Mutating a minibinder against a bacterial enoyl-CoA hydratase/isomerase family protein

The binder covers a broad surface of its target, a bacterial enoyl-CoA hydratase/isomerase family protein: the N-terminal strand, the loops that follow it and several helices.

Target sequence: MRFASRENTRLGQPEVGVGLHPGGGGAERLPHLVGRGRALEIVLGANDFDGDTAERYGYVNRALADAELDGFVDALARRIASFDRRAIGAAKNLINQVSLPSAERLLDALTSFQTALTWPEAQQRIQTLLDRGLQRDADFETGWPAALGTLFET

Starting binder, 89 residues: RRFFSFFLLSILLLSDPDRLESFLDRYFPDVDDDEERLLLFLEIFSFSSRSRGVYFIEVEDSDPGLILVRSDGVIRVLSDDGFIERSIF

Computed backbone of the complex, before any changes:
Amino acid sequence: MRFASRENTRLGQPEVGVGLHPGGGGAERLPHLVGRGRALEIVLGANDFDGDTAERYGYVNRALADAELDGFVDALARRIASFDRRAIGAAKNLINQVSLPSAERLLDALTSFQTALTWPEAQQRIQTLLDRGLQRDADFETGWPAALGTLFET
Amino acid sequence: RRFFSFFLLSILLLSDPDRLESFLDRYFPDVDDDEERLLLFLEIFSFSSRSRGVYFIEVEDSDPGLILVRSDGVIRVLSDDGFIERSIF
Repeated sequence: MRFASRENTRLGQPEVGVGLHPGGGGAERLPHLVGRGRALEIVLGANDFDGDTAERYGYVNRALADAELDGFVDALARRIASFDRRAIGAAKNLINQVSLPSAERLLDALTSFQTALTWPEAQQRIQTLLDRGLQRDADFETGWPAALGTLFET
Repeated sequence: RRFFSFFLLSILLLSDPDRLESFLDRYFPDVDDDEERLLLFLEIFSFSSRSRGVYFIEVEDSDPGLILVRSDGVIRVLSDDGFIERSIF
């Protein structure tokens, strides 16, 4: 389950824009959340999404006012935790059986991602991000996915 | 104040099984099954290798505690014993 701040949310799958692909299961799980067309837009477009668009797509469960987000999440978590653990586990298992890719498929995607990390284009793009201030510069950390279409053009 | 992107962290963890195992041992110690820990990590971090202002909630399969992950790297586990809080940063 995912809940977004309406004012502050940015989320996306930028890996294709860096010469990679999603390695953690994004390509396998997103179609079940948003449908094939929107999953392709998210993964291949490599753009950031705001909270309202993410909710509209089904990428997150809800977008909430930022001031209400922590309180809402805490209340939902405590409500679920108040219920019988056996019933929760059984219900989750039934939902997962119809809506999740297999563990084998997810692990195969992870292996494919490890191979993609060896690609020269991916290594060059990651190094460019590091040189421009990835992990070091707050403005770059905020803005780099939007720049992916032009950042690597010389 | 330090911004964190899960993108670089996910690259480092997904490229090195020993580093990933150490991370899972440190931040998900209450999940005993190695495959369950890996799949939980993948579910939390996979849909938005870049996320900000997002709260993730998951129920553990083997012990139905709740794992709450904020995009600033704060991990909270809610069980019968109350909240246990950890920070990646």

Every structure and outcome here is a model's prediction, not an experimental result. Each design is compared with its parent, the best design so far.

1. Binder Ser15 grazes target Gln114 and Leu117, and binder Phe56 rests on target Arg2. After S15A and F56Q, does predicted binding go down? No, it goes up, and both mutations are kept. Ala15 still grazes Leu117, Gln56 stays on Arg2, and binder Tyr55 gains a hydrogen bond to target Asp74. Position 56 apparently needs no ring, though neither mutation can be credited alone.

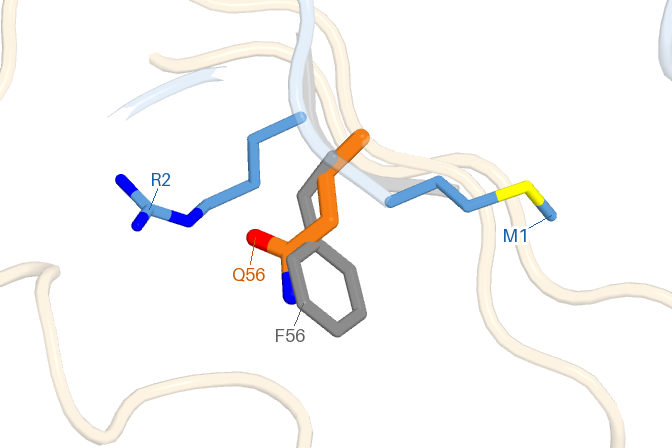
F56Q beside target Met1 and Arg2, with the old side chain gray, the new one orange and target residues blue. The close-ups each come from a single predicted structure, whose polar contacts are dashed; the text follows the consensus of the predictions, so the two can differ.

2. Binder Glu58 only brushes target Met1. Were the binder to carry E58Q, how would it fare? Likely on par with the parent, which stays. Gln58 makes no lasting contact, suggesting that the charge matters little here.

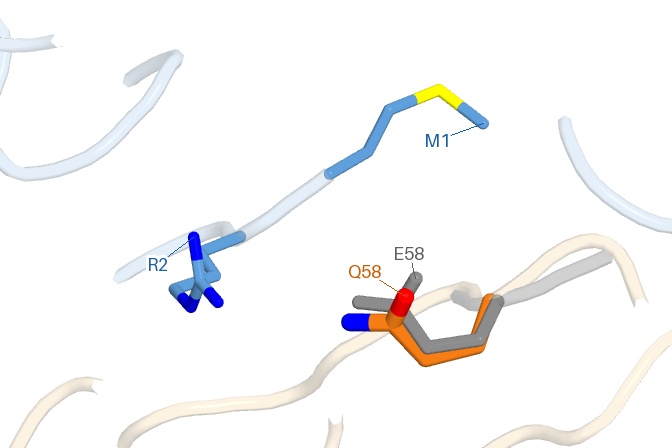
E58Q with target Met1 and Arg2.

3. Binder Phe47 sits among target Arg2, Gly26, Arg29, Leu30, Leu33 and Tyr59. Binder Arg50 lies against target Pro14 and Pro145 and forms a salt bridge with target Asp48. What is the expected outcome of F47Y with R50T? Binding is predicted to be greatly impaired. The binder cannot be placed reliably. A hydroxyl may crowd the Phe47 pocket, or threonine may be too short to replace arginine.

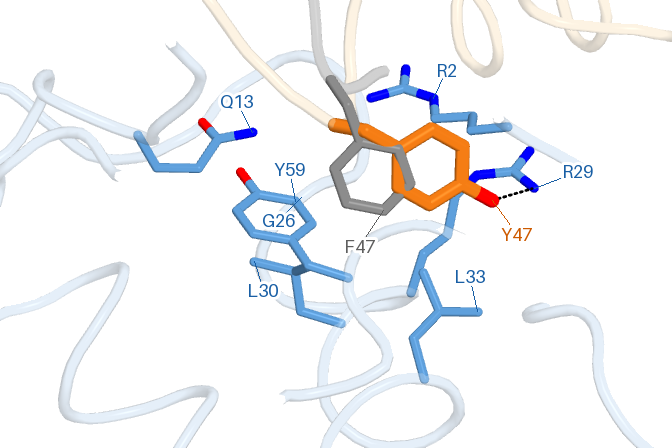
F47Y among target Arg2, Arg29, Leu30, Leu33 and Tyr59.

4. Binder Leu42 touches target Gly24, binder Ser49 hydrogen-bonds to target Glu15, binder Arg50 pairs with target Asp48, and binder Leu68 meets target Ala77. Does predicted binding fall after L42V, S49K, R50I and L68D? Yes, steeply, and no dependable bound structure emerges. Plausible causes include a short, branched residue at position 50 and a charge replacing a nonpolar contact at 68.

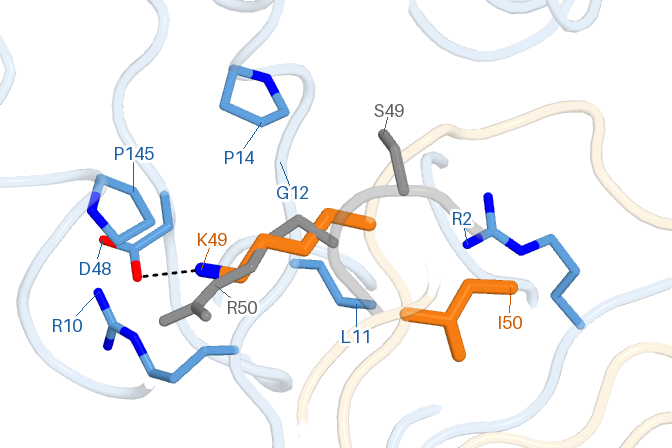
R50I and S49K near target Gly12, Pro14, Asp48 and Pro145.

5. Binder Val59, on the first strand, lies against target Ile88 and Lys92. How would a design carrying V59F fare? Likely worse than the parent. Phe59 keeps the same partners and the backbone hydrogen bond to Lys92, so the contacts do not explain the loss. The ring may be too bulky.

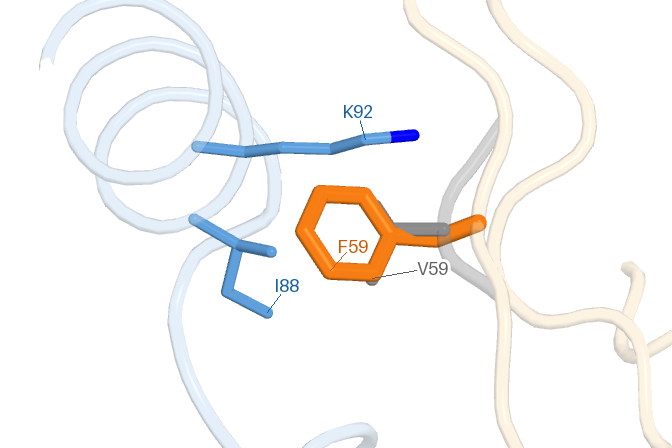
V59F against target Ile88 and Lys92.

6. Binder Glu43, on the third helix, leans on target Arg29. What is expected of E43V? Predicted binding is far weaker than the parent's, with no trustworthy placement. This mutation acts alone, so the position matters. Valine probably removes a favorable charge beside the arginine, and its branched side chain also suits helices less well.

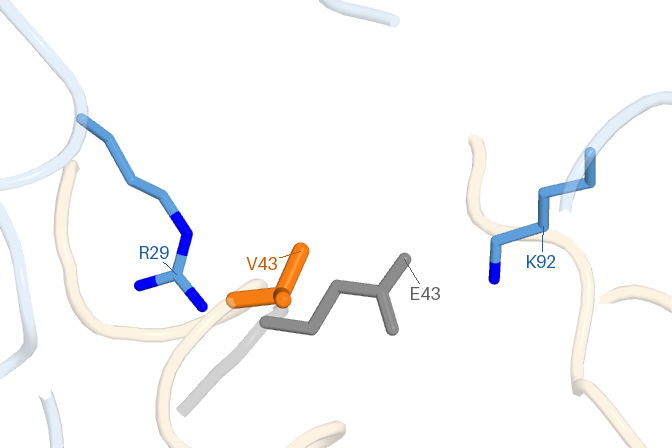
E43V with target Arg29 and Lys92.

7. Binder Leu14 touches target Gly23, Leu110 and Phe113, and binder Leu42 touches target Gly24. Binder Ser48 has no steady partner, while binder Arg50 pairs with target Asp48. After L14M, L42Q, S48D and R50Y, does modelled binding drop? No, it rises, and this design becomes the parent. Met14 adds target Gly24, Gln42 hydrogen-bonds to target Arg29, and the binder's new Asp48 forms a salt bridge with target Arg2. Tyr50 hydrogen-bonds to target Asp48 and spreads over target Arg10, Leu11, Pro14, Trp144 and Pro145. Its ring and hydroxyl seem to suit this partly nonpolar site, but any of the four mutations could supply the gain.

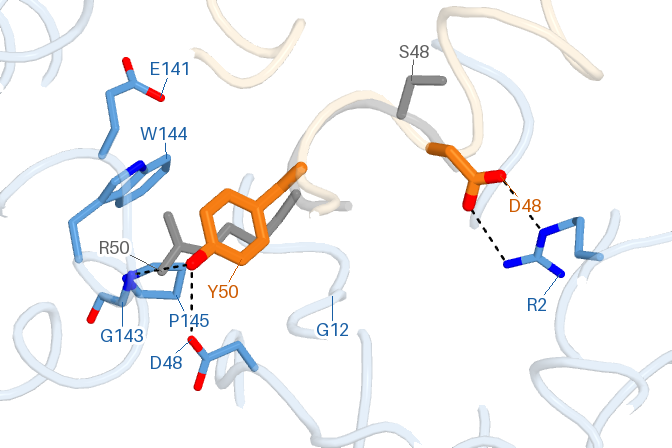
R50Y and S48D with target Arg2, Asp48, Trp144 and Pro145.

8. Binder Phe47 now contacts target Arg2, Gly25, Gly26, Arg29, Leu30, Leu33 and Tyr59. Were the binder to carry F47L, how would it compare? Likely worse than the parent. Leu47 nestles against only Arg2 and Leu30, so it probably underfills the pocket.

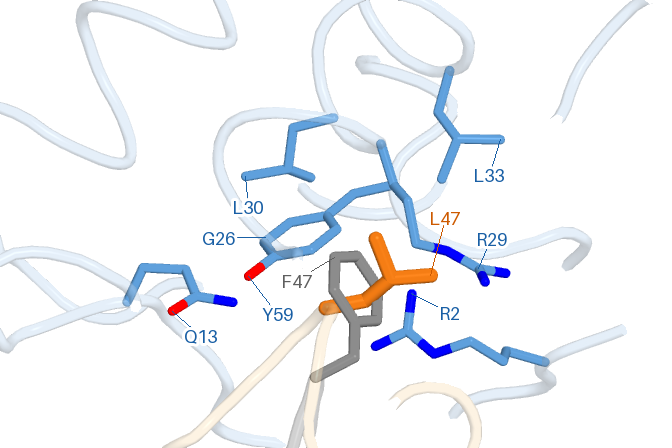
F47L among target Arg2, Gly26, Arg29, Leu30 and Tyr59.

9. Binder Asp80, in a loop, forms a salt bridge with target Arg85. What outcome is expected for D80E? Predicted binding improves, and the mutation is carried forward. Glu80 only skims Arg85, while binder Arg52 gains a hydrogen bond to target Thr142. The local contacts offer no clear reason for the improvement.

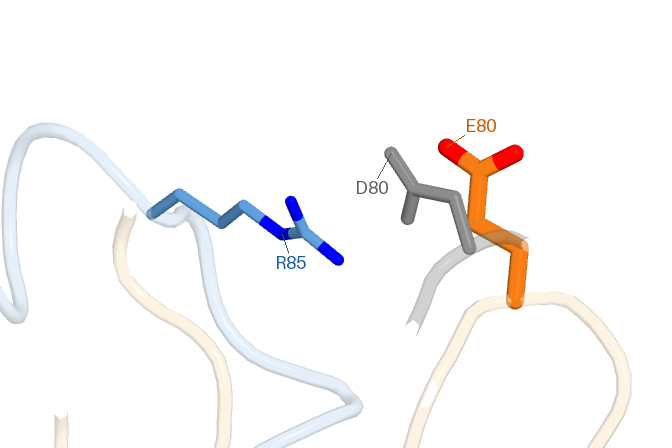
D80E beside target Arg85.

10. Binder Phe4 lies on target Gln135, Arg136, Ala138 and Glu141, binder Leu38 meets target Leu107, and binder Glu60 grazes target Lys92. Binder Ile57 pairs its backbone with target Met1 and tucks against target Phe3, Val73, Leu76 and Ala77. Do F4Y, L38T, I57P and E60L lower predicted binding? Yes, severely, leaving the binder's position uncertain. Proline is the main suspect because it lacks the backbone NH used in strand pairing, although the other mutations may contribute.

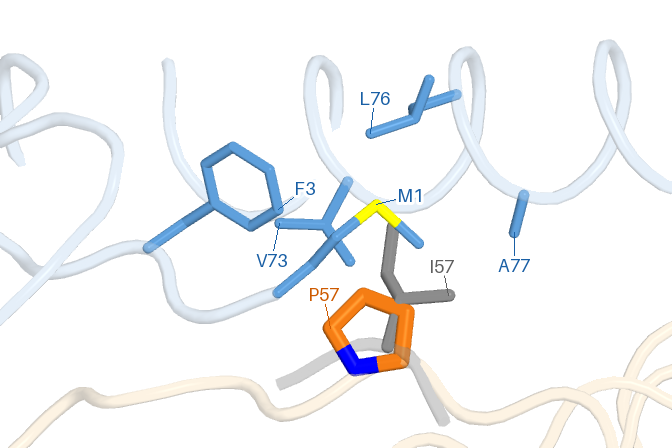
I57P with target Met1, Phe3, Val73, Leu76 and Ala77.

11. In the parent that carries D80E, binder Phe47 still occupies the pocket around target Arg29 and Leu30. How would F47L fare in this setting? Likely worse than the parent again. Leu47 keeps a backbone hydrogen bond to target Gln13, but its packing shrinks to target Arg2 and Leu30, which points to the missing ring.

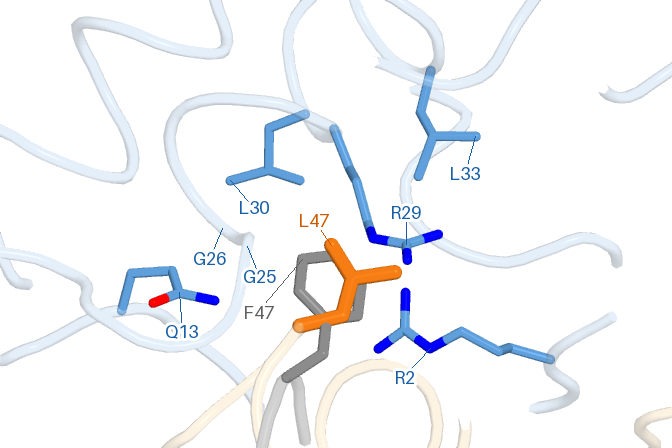
F47L with target Gln13, Gly25, Arg29, Leu30 and Leu33.

12. Binder Ser51, in a loop, touches target Leu11, and binder Phe47 fills its pocket. What is expected when S51A accompanies F47L? Binding is predicted to be impaired. Leu47 again rests on just target Arg2 and Leu30, and Ala51 hardly reaches target Arg10 and Leu11. Alanine does not rescue the design, and its own effect is unclear.

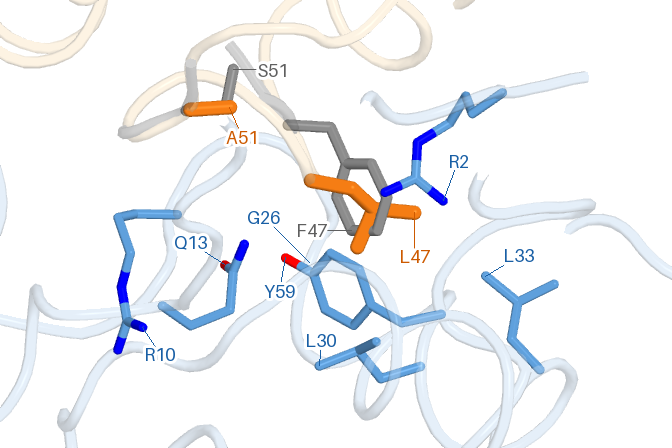
F47L and S51A near target Arg2, Arg10, Leu30 and Tyr59.

13. Binder Ser46 sits against target Gly24, and binder Phe83, on the last strand, lies along target Arg78. After S46G and F83E, does computed binding decline? Yes, it does. Gly46 makes only faint contact, while Glu83 forms a salt bridge with Arg78. Glycine may loosen the third helix, or the charge pair may not repay the lost ring packing.

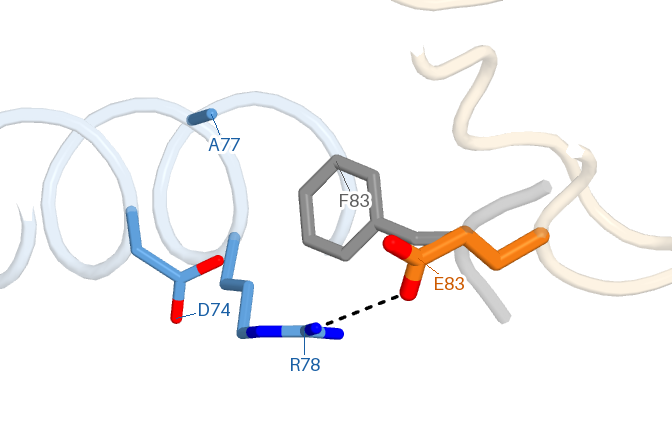
F83E with target Asp74, Ala77 and Arg78.

14. Binder Ser46 meets target Gly24, right beside the pocket holding binder Phe47. Were S46G and F47L combined, how would the design fare? Likely worse than the parent. Both new residues make backbone hydrogen bonds to target Gln13, but Leu47 lies against only target Arg2, Arg29 and Leu33. An underfilled pocket again fits the result.

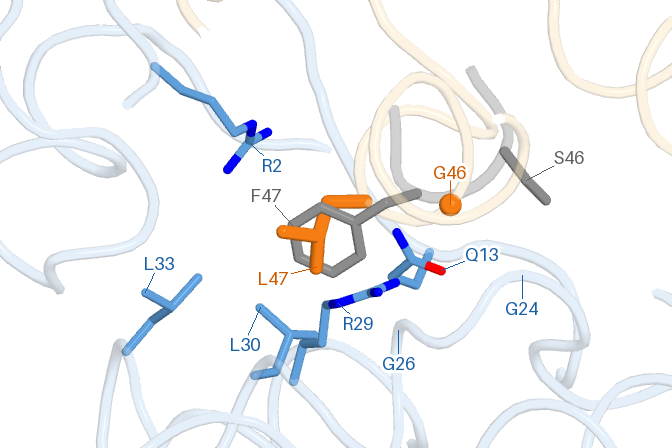
F47L and S46G with target Gln13, Gly24, Arg29 and Leu33.

15. Binder Phe4 covers target Gln135, Arg136, Ala138 and Glu141, while binder Leu39 brushes target Arg29 and Leu106. What is the expected result of F4W with L39A? Predicted binding is weaker than the parent's. Trp4 loses Arg136 despite its size, and Ala39 has no stable contact. Either an awkward larger ring or the trimmed leucine could be responsible.

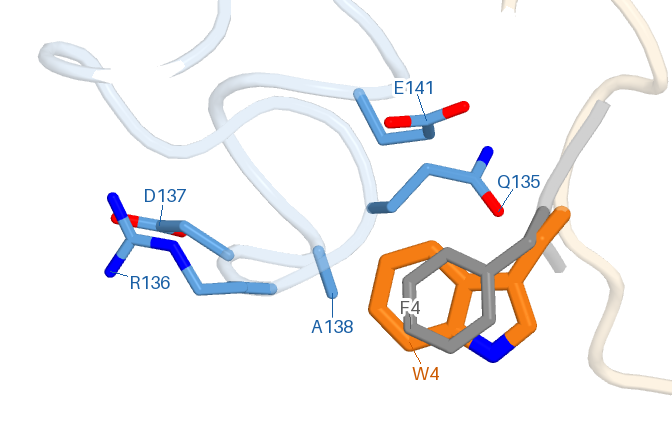
F4W against target Gln135, Arg136, Ala138 and Glu141.

16. Binder Ile57 fits among target Met1, Phe3, Val73, Leu76 and Ala77. Does I57M reduce predicted binding? Yes, it goes down. Met57 preserves the backbone pairing with Met1 but loses Phe3 and Val73. Branched isoleucine probably suits both the strand and this hydrophobic patch better than flexible methionine.

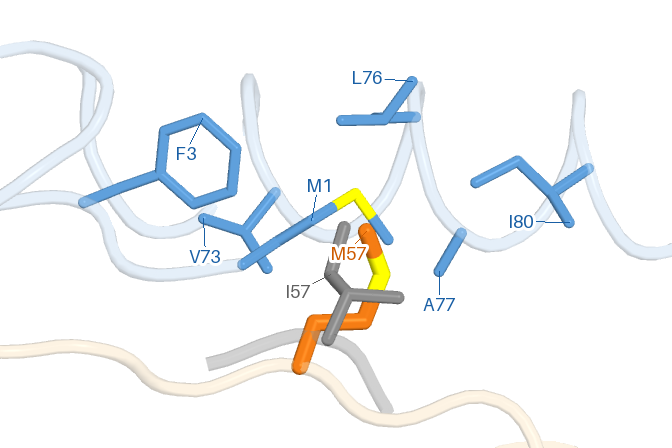
I57M among target Met1, Phe3, Val73, Leu76 and Ala77.

17. Binder Ile11 touches target Phe113 and Leu117, and binder Val59 touches target Lys92. Binder Gly53 and Tyr55 pair with the backbone of target Ser5 and Phe3, and the tyrosine also hydrogen-bonds to target Asp70. How would I11V, G53H, Y55M and V59W fare together? Likely worse than the parent. Val11 keeps its partners and the strand pairing survives, but His53 loses a backbone hydrogen bond to target Thr9 and Met55 loses the bond to Asp70. Trp59 adds target Ile80 and Ile88. The lost bonds may be to blame, as may bulk at position 59, echoing V59F.

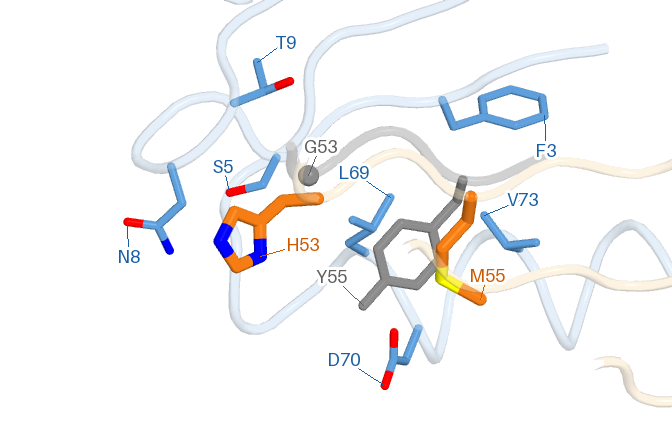
Y55M and G53H with target Phe3, Ser5, Thr9 and Asp70.

18. Binder Glu60, in a loop, makes glancing contact with target Lys92. What is expected of E60A? Predicted binding improves on the parent's, and the mutation is kept. Ala60 touches Lys92 just as lightly, while binder Leu39 gains packing against target Ala103 and Leu107. Nothing at the mutated site explains the gain.

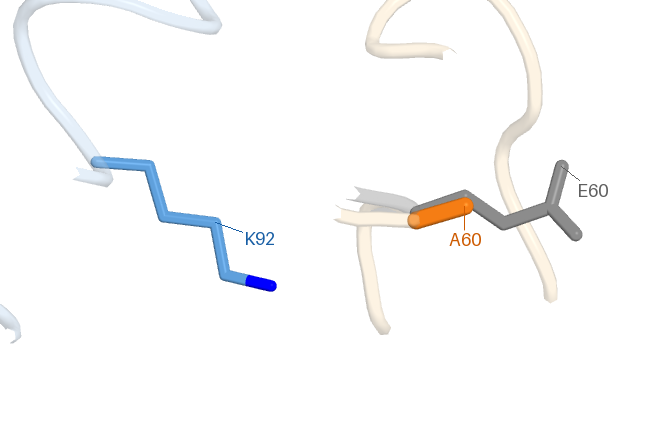
E60A beside target Lys92.

The best design overall is design 18, which carries L14M, S15A, L42Q, S48D, R50Y, F56Q, E60A and D80E. It is predicted to bind far better than the starting binder, and its interface is modelled with confidence.

Final sequence: RRFFSFFLLSILLMADPDRLESFLDRYFPDVDDDEERLLLFQEIFSFDSYSRGVYQIEVADSDPGLILVRSDGVIRVLSEDGFIERSIF

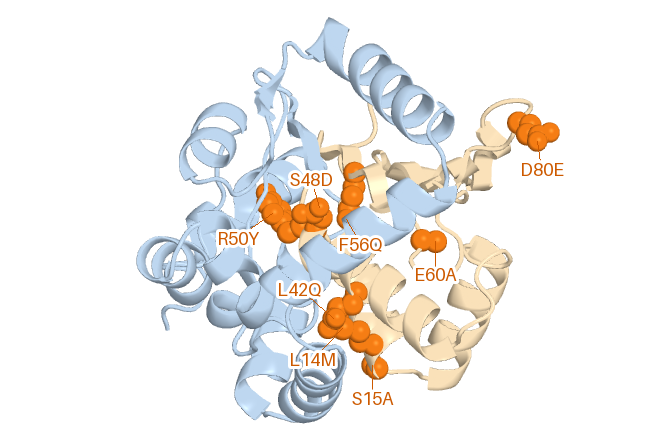
The final complex, with the target pale blue, the binder pale orange and side chains that differ from the start as orange spheres.

The predictions favor a binder whose third helix places Phe47 in the pocket around target Leu30 and an acidic Glu43 beside target Arg29. Its first strand pairs with the target's N-terminal strand, with branched Ile57 on the hydrophobic patch and compact Val59 further along. Binder Tyr50, Met14, Gln42 and Asp48 are favored as a group, adding packing and polar partners for the target's arginines. In the binder's loops, alanine is preferred at 60 and glutamate at 80, for unclear reasons.

The predictions disfavor leucine at binder position 47, valine at 43, methionine at 57 and a large ring at 59. Proline at 57, glycine at 46 and short, branched residues at 50 also look risky, although they appear only alongside other mutations.